# Reading a nanobody interface on a Lactobacillus antitoxin

The surface this nanobody covers is a patch of helices and connecting loops, mostly polar and dotted with both acidic and basic side chains. It belongs to the antitoxin subunit of a Lactobacillus toxin-antitoxin system. Nothing here is measured: every structure and every effect on binding is predicted.

Target sequence: MTESIKTPTVAETINDEYLQPLGLSTTDLAQAIHVPAARIKDILHGSQEITADISLRLAKFFGVSDAYFLNLQSDIDLRDAKKHLSRDLSAIKPFTEVQAKNKESLN

Starting nanobody: EVQLVESGGGVVQPGGSLRLSCVASRIIVDIDIMAWYRQTPGNQRDWLATIRSSGRTNYADSVKGRFTVSRDNAKNTVYLQMNSLRPEDTALYYCRDQDDGYWGQGTLVTVSS

Co-folded model of the target and the binder:
């Protein structure tokens, strides 16, 4: 059956799970991690991805592992890409399958 | 800078409904993330709901299914429709520009029998 609950983005997760429960604005976060506010706004609006630099700064500020936000972004991006690419991916044959077929024809 | 003015608070009985409004001094389409919070005496402000310029919304578990946030960019207004109100919903309600952290002055909601 289909999913009934939409998966949040990494930007939505940062805002909804960290900033809003702590009463922090986007500009407060930018100031706290010493990054220009425009850059953090772009990330939280979903127009820029999280870099290693930002993940380290967020990890320090929120007390999580260094790669926590990078890994979260990667997991969500992969999930989303699989949804859009499911038909295209099923058309790709693994190399070993192609190689086995070539050996069969040389027999 | 933005000024935010909440209105629509009042006294209602349990099970009643209210619609709160938050009017912004600048075009709210330029403010991506708007939020509603509430505060009881002696406590921190609790987040309730978020609405983005895309129309995407999210809600705290305590109000999910009872409260609905919406925005009308033509009127520079964000709304909070509150249904099935309970005495524990009694609080001062604030809207917030989540991007820059500006607060309104608040509007009081009292739910009493």
């Amino acid at each position: 059956m289909t999913e009934s609950i939409k998966t949040p983005t990494v930007a939505e997760t940062i805002n909804d799970e960290y900033l809003q429960p702590l009463g922090l604005s986007t500009t407060d976060l930018a100031q706290a991690i010493h990054v220009p506010a425009a850059r953090i706004k772009d990330i939280l609006h979903g127009s820029q991805e999280i870099t290693a630099d930002i993940s380290l700064r967020l990890a320090k500020f929120f007390g999580v592992s260094d790669a926590y936000f990078l890994n979260l972004q990667s997991d969500i991006d992969l999930r989303d890409a699989k949804k859009h690419l499911s038909r295209d991916l099923s058309a790709i044959k693994p190399f070993t399958e192609v190689q086995a077929k070539n050996k069969e024809s040389l027999n | 800078e933005v000024q935010l003015v909440e209105s629509g608070g009042g006294v209602v009985q349990p099970g009643g409904s209210l619609r709160l409004s938050c009017v912004a001094s600048r075009i709210i389409v330029d403010i991506d993330i708007m939020a509603w919070y509430r505060q009881t005496p002696g406590n921190q402000r609790d987040w309730l709901a978020t609405i983005r310029s895309s129309g995407r919304t999210n809600y705290a578990d305590s109000v999910k299914g009872r409260f609905t946030v919406s925005r009308d960019n033509a009127k520079n207004t964000v709304y909070l429709q509150m249904n099935s109100l309970r005495p524990e919903d009694t609080a001062l309600y604030y809207c917030r520009d989540q991007d820059d952290g500006y607060w309104g002055q608040g509007t009081l909601v009292t739910v009493s029998s």

Numbering runs sequentially along each chain, without an antibody scheme. Each candidate is compared with the parent sequence, the best design up to that point.

## 1. p.Arg52Lys

With p.Arg52Lys in CDR2, predicted affinity goes down. Arginine packs against target Glu12 and forms a salt bridge with Asp16, whereas lysine only grazes Leu44 and His45. Binder Gln98 also loses its hold on target Gln20. Both side chains are positive, so arginine's reach and broad guanidinium group probably matter.

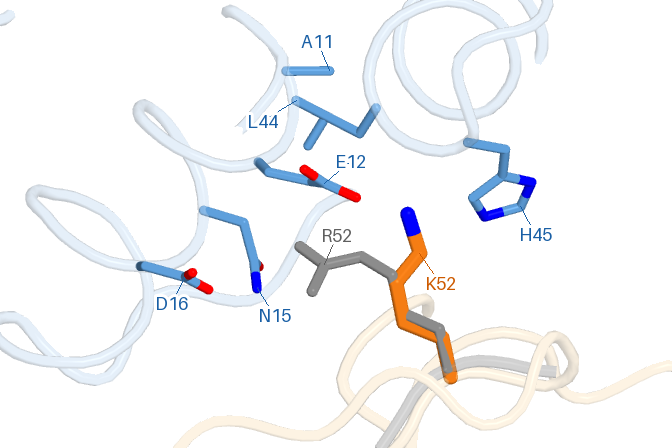
p.Arg52Lys near target Glu12, Asp16, Leu44 and His45, with the old side chain gray, the new one orange and target residues blue. Each close-up shows one of several predicted models, with close polar atoms joined by dashes; the text goes by what most predictions agree on, which may be fewer bonds.

## 2. p.Asp100Tyr

As far as predicted binding goes, p.Asp100Tyr in CDR3 is about neutral, and the parent stays. Tyrosine gives up a hydrogen bond to target Thr27 and a salt bridge with Lys41. Neighboring binder Asp99 takes over the bridge, which may offset the loss.

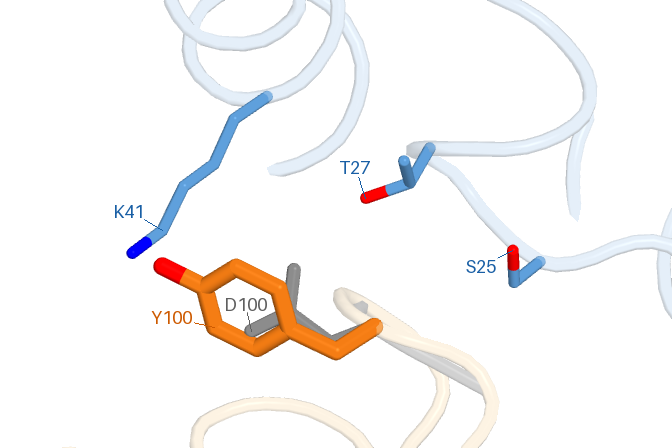
p.Asp100Tyr beside target Ser25, Thr27 and Lys41.

## 3. p.Asn58Ala

The CDR2 mutation p.Asn58Ala is favorable for modelled binding and becomes the parent sequence. Alanine drops a hydrogen bond to target Asp16 but still packs there, while binder Ile33 gains contact with target His45. A smaller side chain may let the surfaces settle together, outweighing the lost bond.

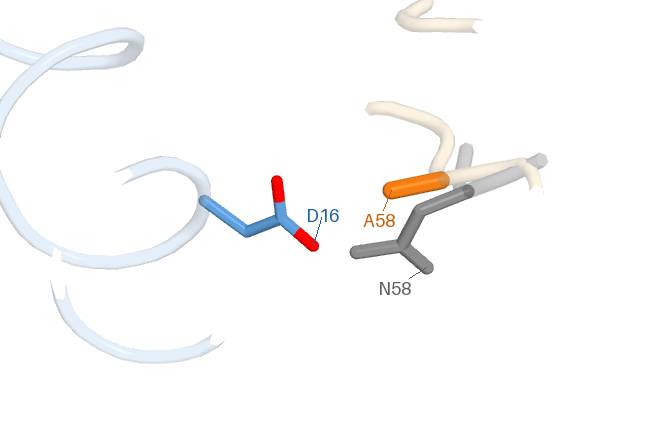
p.Asn58Ala beside target Asp16.

## 4. p.Thr50Tyr, p.Arg56Asn, p.Arg96Trp

Together, p.Thr50Tyr, p.Arg56Asn and p.Arg96Trp are predicted to destabilize the complex severely. No reliable binding pose emerges. In the parent, these positions respectively bond to target Gln20, Glu12 and the Gly23 backbone. Added bulk or lost positive charge could each be responsible.

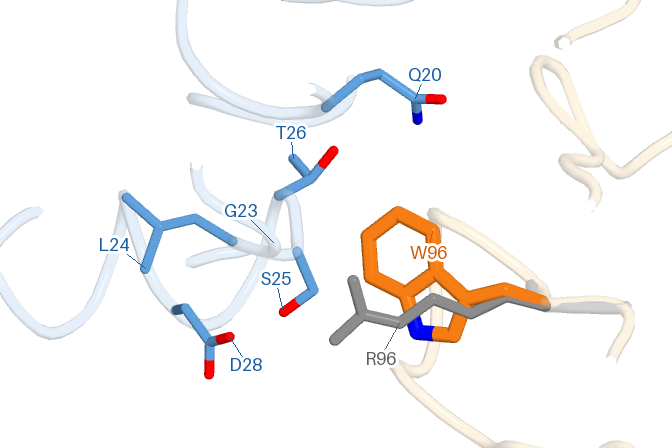
p.Arg96Trp overlaid on the parent pose, near target Gln20, Gly23, Leu24 and Ser25.

## 5. p.Thr50Ser, p.Arg52His

Once p.Thr50Ser and p.Arg52His enter CDR2, binding is expected to decrease. Serine keeps the hydrogen bond to target Gln20 but, lacking threonine's methyl group, loses the packing. Histidine leaves target Glu12 and only brushes Asn15 and Asp16. Either loss could explain the decline.

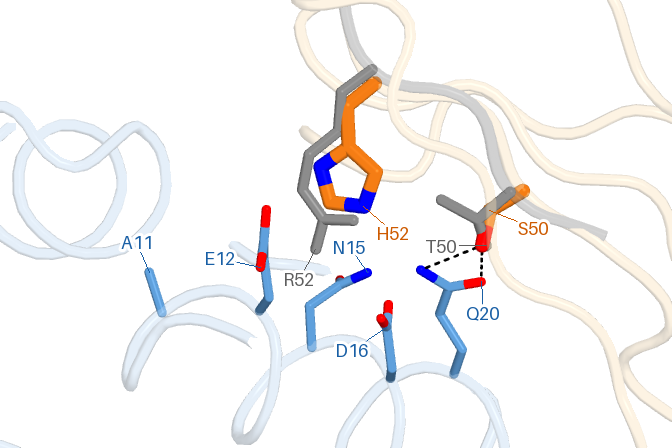
p.Thr50Ser and p.Arg52His near target Glu12, Asn15, Asp16 and Gln20.

## 6. p.Asp32Pro, p.Asp100Asn

The predicted effect of p.Asp32Pro and p.Asp100Asn on binding is an improvement, and both carry forward. Proline packs on target His45 as aspartate did, and may stiffen CDR1. Asn100 trades the Thr27 bond and Lys41 salt bridge for a hydrogen bond to Lys41, while binder Asp99 gains one to target Thr26. Neither mutation can be credited alone.

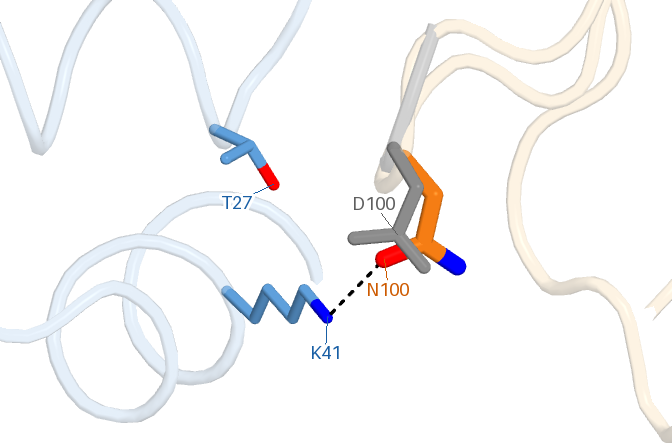
p.Asp100Asn beside target Thr27 and Lys41.

## 7. p.Ile33Tyr, p.Thr50Arg

With p.Ile33Tyr and p.Thr50Arg, computed affinity falls. Tyr33 moves from target His45 to Asn15 and the Leu44 backbone. Arg50 loses the Gln20 hydrogen bond but forms a salt bridge with target Asp16, which binder Arg52 and Ala58 both let go. The new contacts seem to displace old ones.

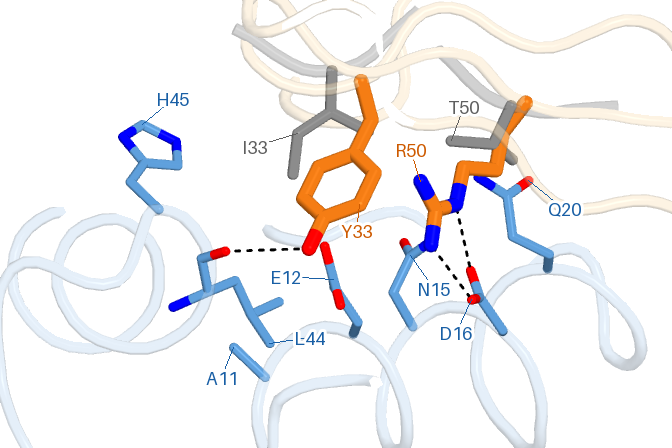
p.Ile33Tyr and p.Thr50Arg near target Asn15, Asp16, Gln20, Leu44 and His45.

## 8. p.Pro32Asp, p.Ile33Tyr, p.Asn100Asp

For modelled binding, the combination of p.Pro32Asp, p.Ile33Tyr and p.Asn100Asp is detrimental. Asp100 regains its bonds to target Thr27 and Lys41, and Tyr33 reaches Asn15, Leu44 and His45. Binder Arg52 switches its salt bridge from Asp16 to Glu12. These contacts do not explain the decline, though the candidate does undo both mutations of candidate 6.

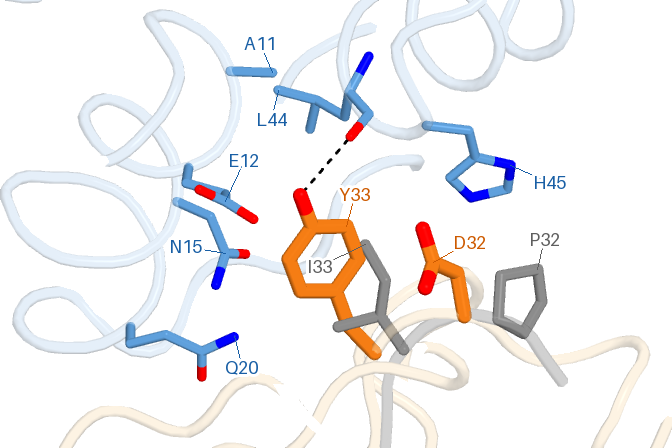
p.Pro32Asp and p.Ile33Tyr near target Asn15, Leu44 and His45.

## 9. p.Thr50Glu, p.Arg56Trp, p.Gln98Trp

The set p.Thr50Glu, p.Arg56Trp and p.Gln98Trp is strongly unfavorable for predicted binding. Its placement on the target is uncertain. Parent Gln98 hydrogen-bonds to target Asn15, Gln20 and the Leu24 backbone, a network tryptophan is unlikely to copy. The other mutations put an acid near target Asp16 and remove a salt bridge partner of Glu12.

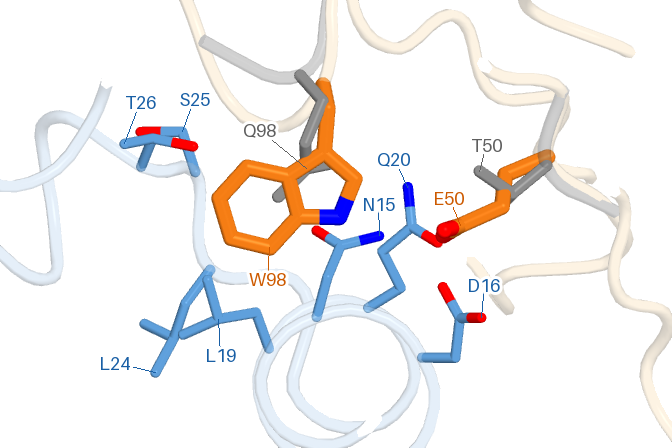
p.Thr50Glu and p.Gln98Trp overlaid on the parent pose, near target Asn15, Asp16, Gln20 and Leu24.

## 10. p.Ala58Leu, p.Asp99Asn, p.Gly101Ser

Combining p.Ala58Leu, p.Asp99Asn and p.Gly101Ser greatly destabilizes the computed complex. No pose can be trusted. Leucine may crowd target Asp16, asparagine may upset the parent's contacts with Thr26, Thr27, Lys41 and His45, and serine may restrict CDR3 near Ser25.

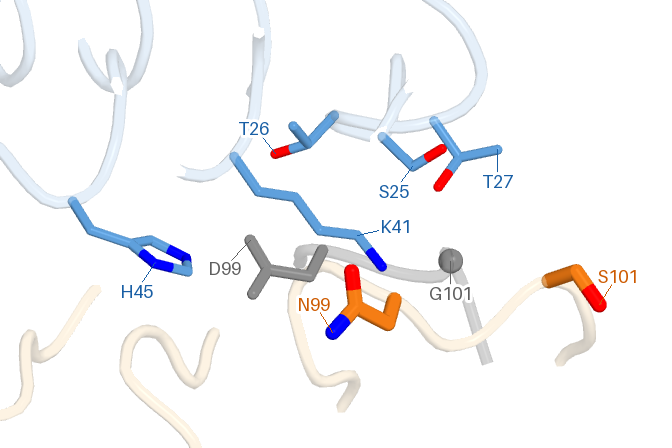
p.Asp99Asn and p.Gly101Ser overlaid on the parent pose, near target Ser25, Thr26, Thr27, Lys41 and His45.

## 11. p.Ile33Ser, p.Ala58Ile, p.Asn100Asp

With p.Ile33Ser, p.Ala58Ile and p.Asn100Asp in place, binding is expected to drop sharply. The arrangement of the complex is unresolved. Asp100 fits in earlier designs, so likelier causes are lost packing on target His45 at position 33 or extra bulk against Asp16 at position 58.

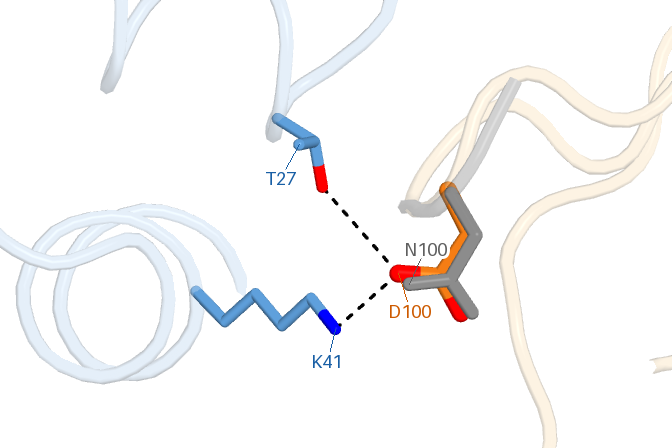
p.Asn100Asp beside target Thr27 and Lys41.

## 12. p.Asp30Leu, p.Thr50Arg, p.Asn100Asp

The effect of p.Asp30Leu, p.Thr50Arg and p.Asn100Asp is a predicted gain in binding, making this the parent sequence. Arg50 gives up threonine's hydrogen bond to target Gln20 but still packs there, and bridges both Glu12 and Asp16. Binder Arg52 releases Asp16 and bonds to the target's Leu44 backbone. Asp100 recovers Thr27 and the Lys41 salt bridge, while position 30 makes no lasting contact before or after.

The charge pairing is a plausible reason, but Arg50 also appears in candidate 7, so its value may depend on its neighbors.

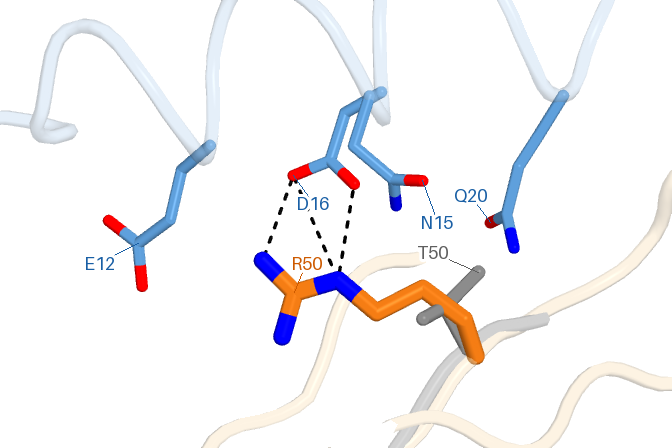
p.Thr50Arg near target Glu12, Asn15, Asp16 and Gln20.

## 13. p.Pro32Trp, p.Arg52Ser, p.Asp99Gly

Under p.Pro32Trp, p.Arg52Ser and p.Asp99Gly, predicted affinity plunges. There is no dependable pose to inspect. Serine probably cannot reach target Glu12 and Leu44 as arginine does. Around target His45, glycine removes a hydrogen-bonding side chain and tryptophan adds considerable bulk.

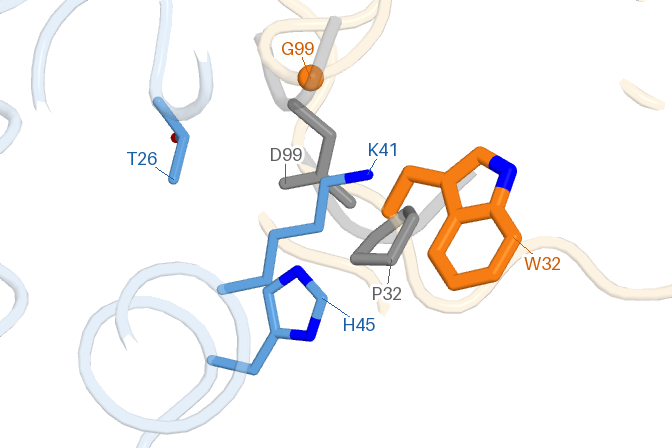
p.Pro32Trp and p.Asp99Gly overlaid on the parent pose, near target Thr26, Lys41 and His45.

## 14. p.Ile33His, p.Ala35Asn, p.Arg56Tyr

Where modelled binding is concerned, p.Ile33His, p.Ala35Asn and p.Arg56Tyr are together highly detrimental. The docking position is unclear. Parent Ile33 and Ala35 touch the target only lightly, near Gln20, and may suit nonpolar residues. Tyr56 would relieve a like-charge approach to target Lys6 but forfeit the Glu12 salt bridge.

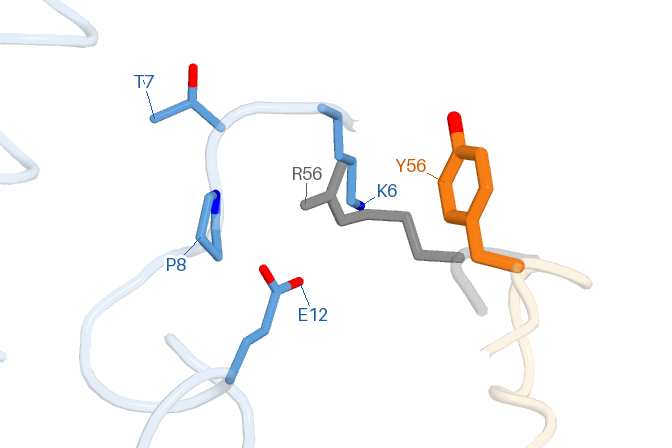
p.Arg56Tyr near target Lys6, Thr7, Pro8 and Glu12.

## 15. p.Ile33Leu, p.Arg50Gly, p.Gly101Leu

The trio p.Ile33Leu, p.Arg50Gly and p.Gly101Leu is very unfavorable for computed binding. It yields no credible pose. Gly50 cannot supply the salt bridges to target Glu12 and Asp16, though either leucine could also disturb its loop.

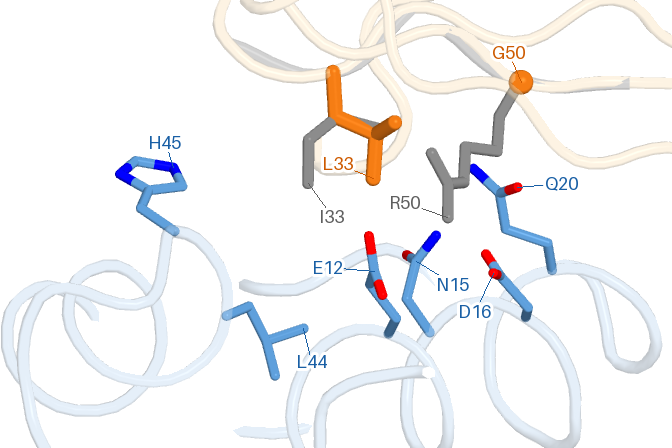
p.Ile33Leu and p.Arg50Gly overlaid on the parent pose, near target Glu12, Asp16, Gln20 and His45.

## 16. p.Pro32Ala, p.Asp99Asn

Pairing p.Pro32Ala with p.Asp99Asn is predicted to destabilize the complex heavily. The binder's position is left in doubt. Both parent residues pack on target His45. Asparagine resembles aspartate in shape, so the charge near target Lys41 and His45 may matter, as may proline's rigidity.

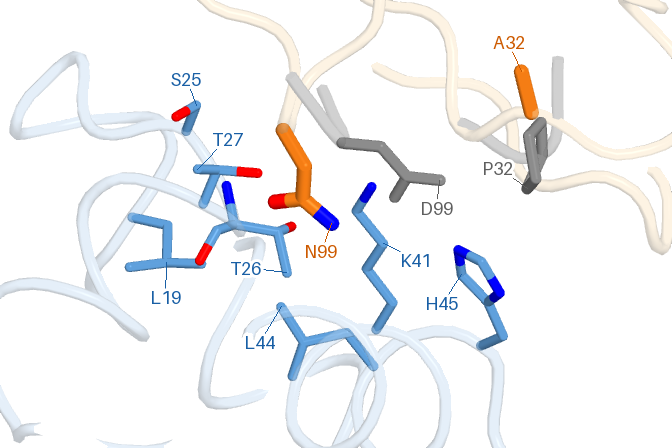
p.Pro32Ala and p.Asp99Asn overlaid on the parent pose, near target Thr26, Thr27, Lys41 and His45.

## What the target wants from a binder

Candidate 12 is the best design overall, with a confidently modelled interface and far better predicted binding than the start. Its net mutations are p.Asp30Leu, p.Asp32Pro, p.Thr50Arg and p.Asn58Ala.

Final nanobody: EVQLVESGGGVVQPGGSLRLSCVASRIIVLIPIMAWYRQTPGNQRDWLARIRSSGRTAYADSVKGRFTVSRDNAKNTVYLQMNSLRPEDTALYYCRDQDDGYWGQGTLVTVSS

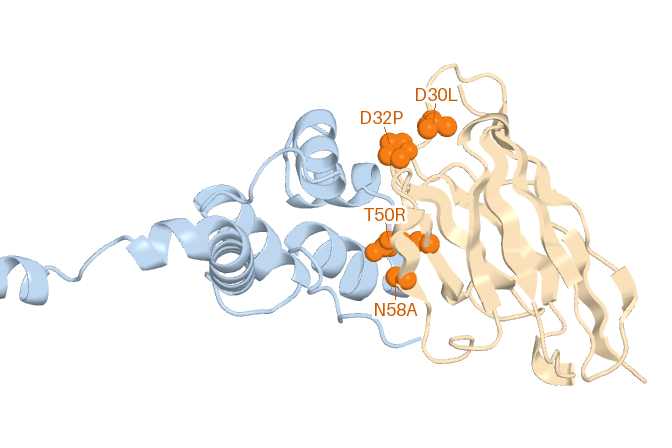
The final complex, with the target pale blue, the binder pale orange and side chains that differ from the start as orange spheres.

The predictions favor arginines at binder positions 50, 52 and 56, facing the target's acidic Glu12 and Asp16, with a small alanine at 58. Target Gln20 is a hub, held by binder Arg50, Gln98 and framework residues Tyr37 and Trp47.

In CDR3, they favor Arg96, Gln98 and Asp99 bonding along the target backbone from Gly23 to Thr27, with Asp99 joining Pro32 against target His45. Binder position 100 is more tolerant, though aspartate pairs well with target Lys41.

They argue against shortening Arg52 and, less certainly, against replacing Ile33, Arg56 or Asp99, or enlarging Ala58 or Gly101. Those latter warnings come from combined mutations, so no single change is established as the cause.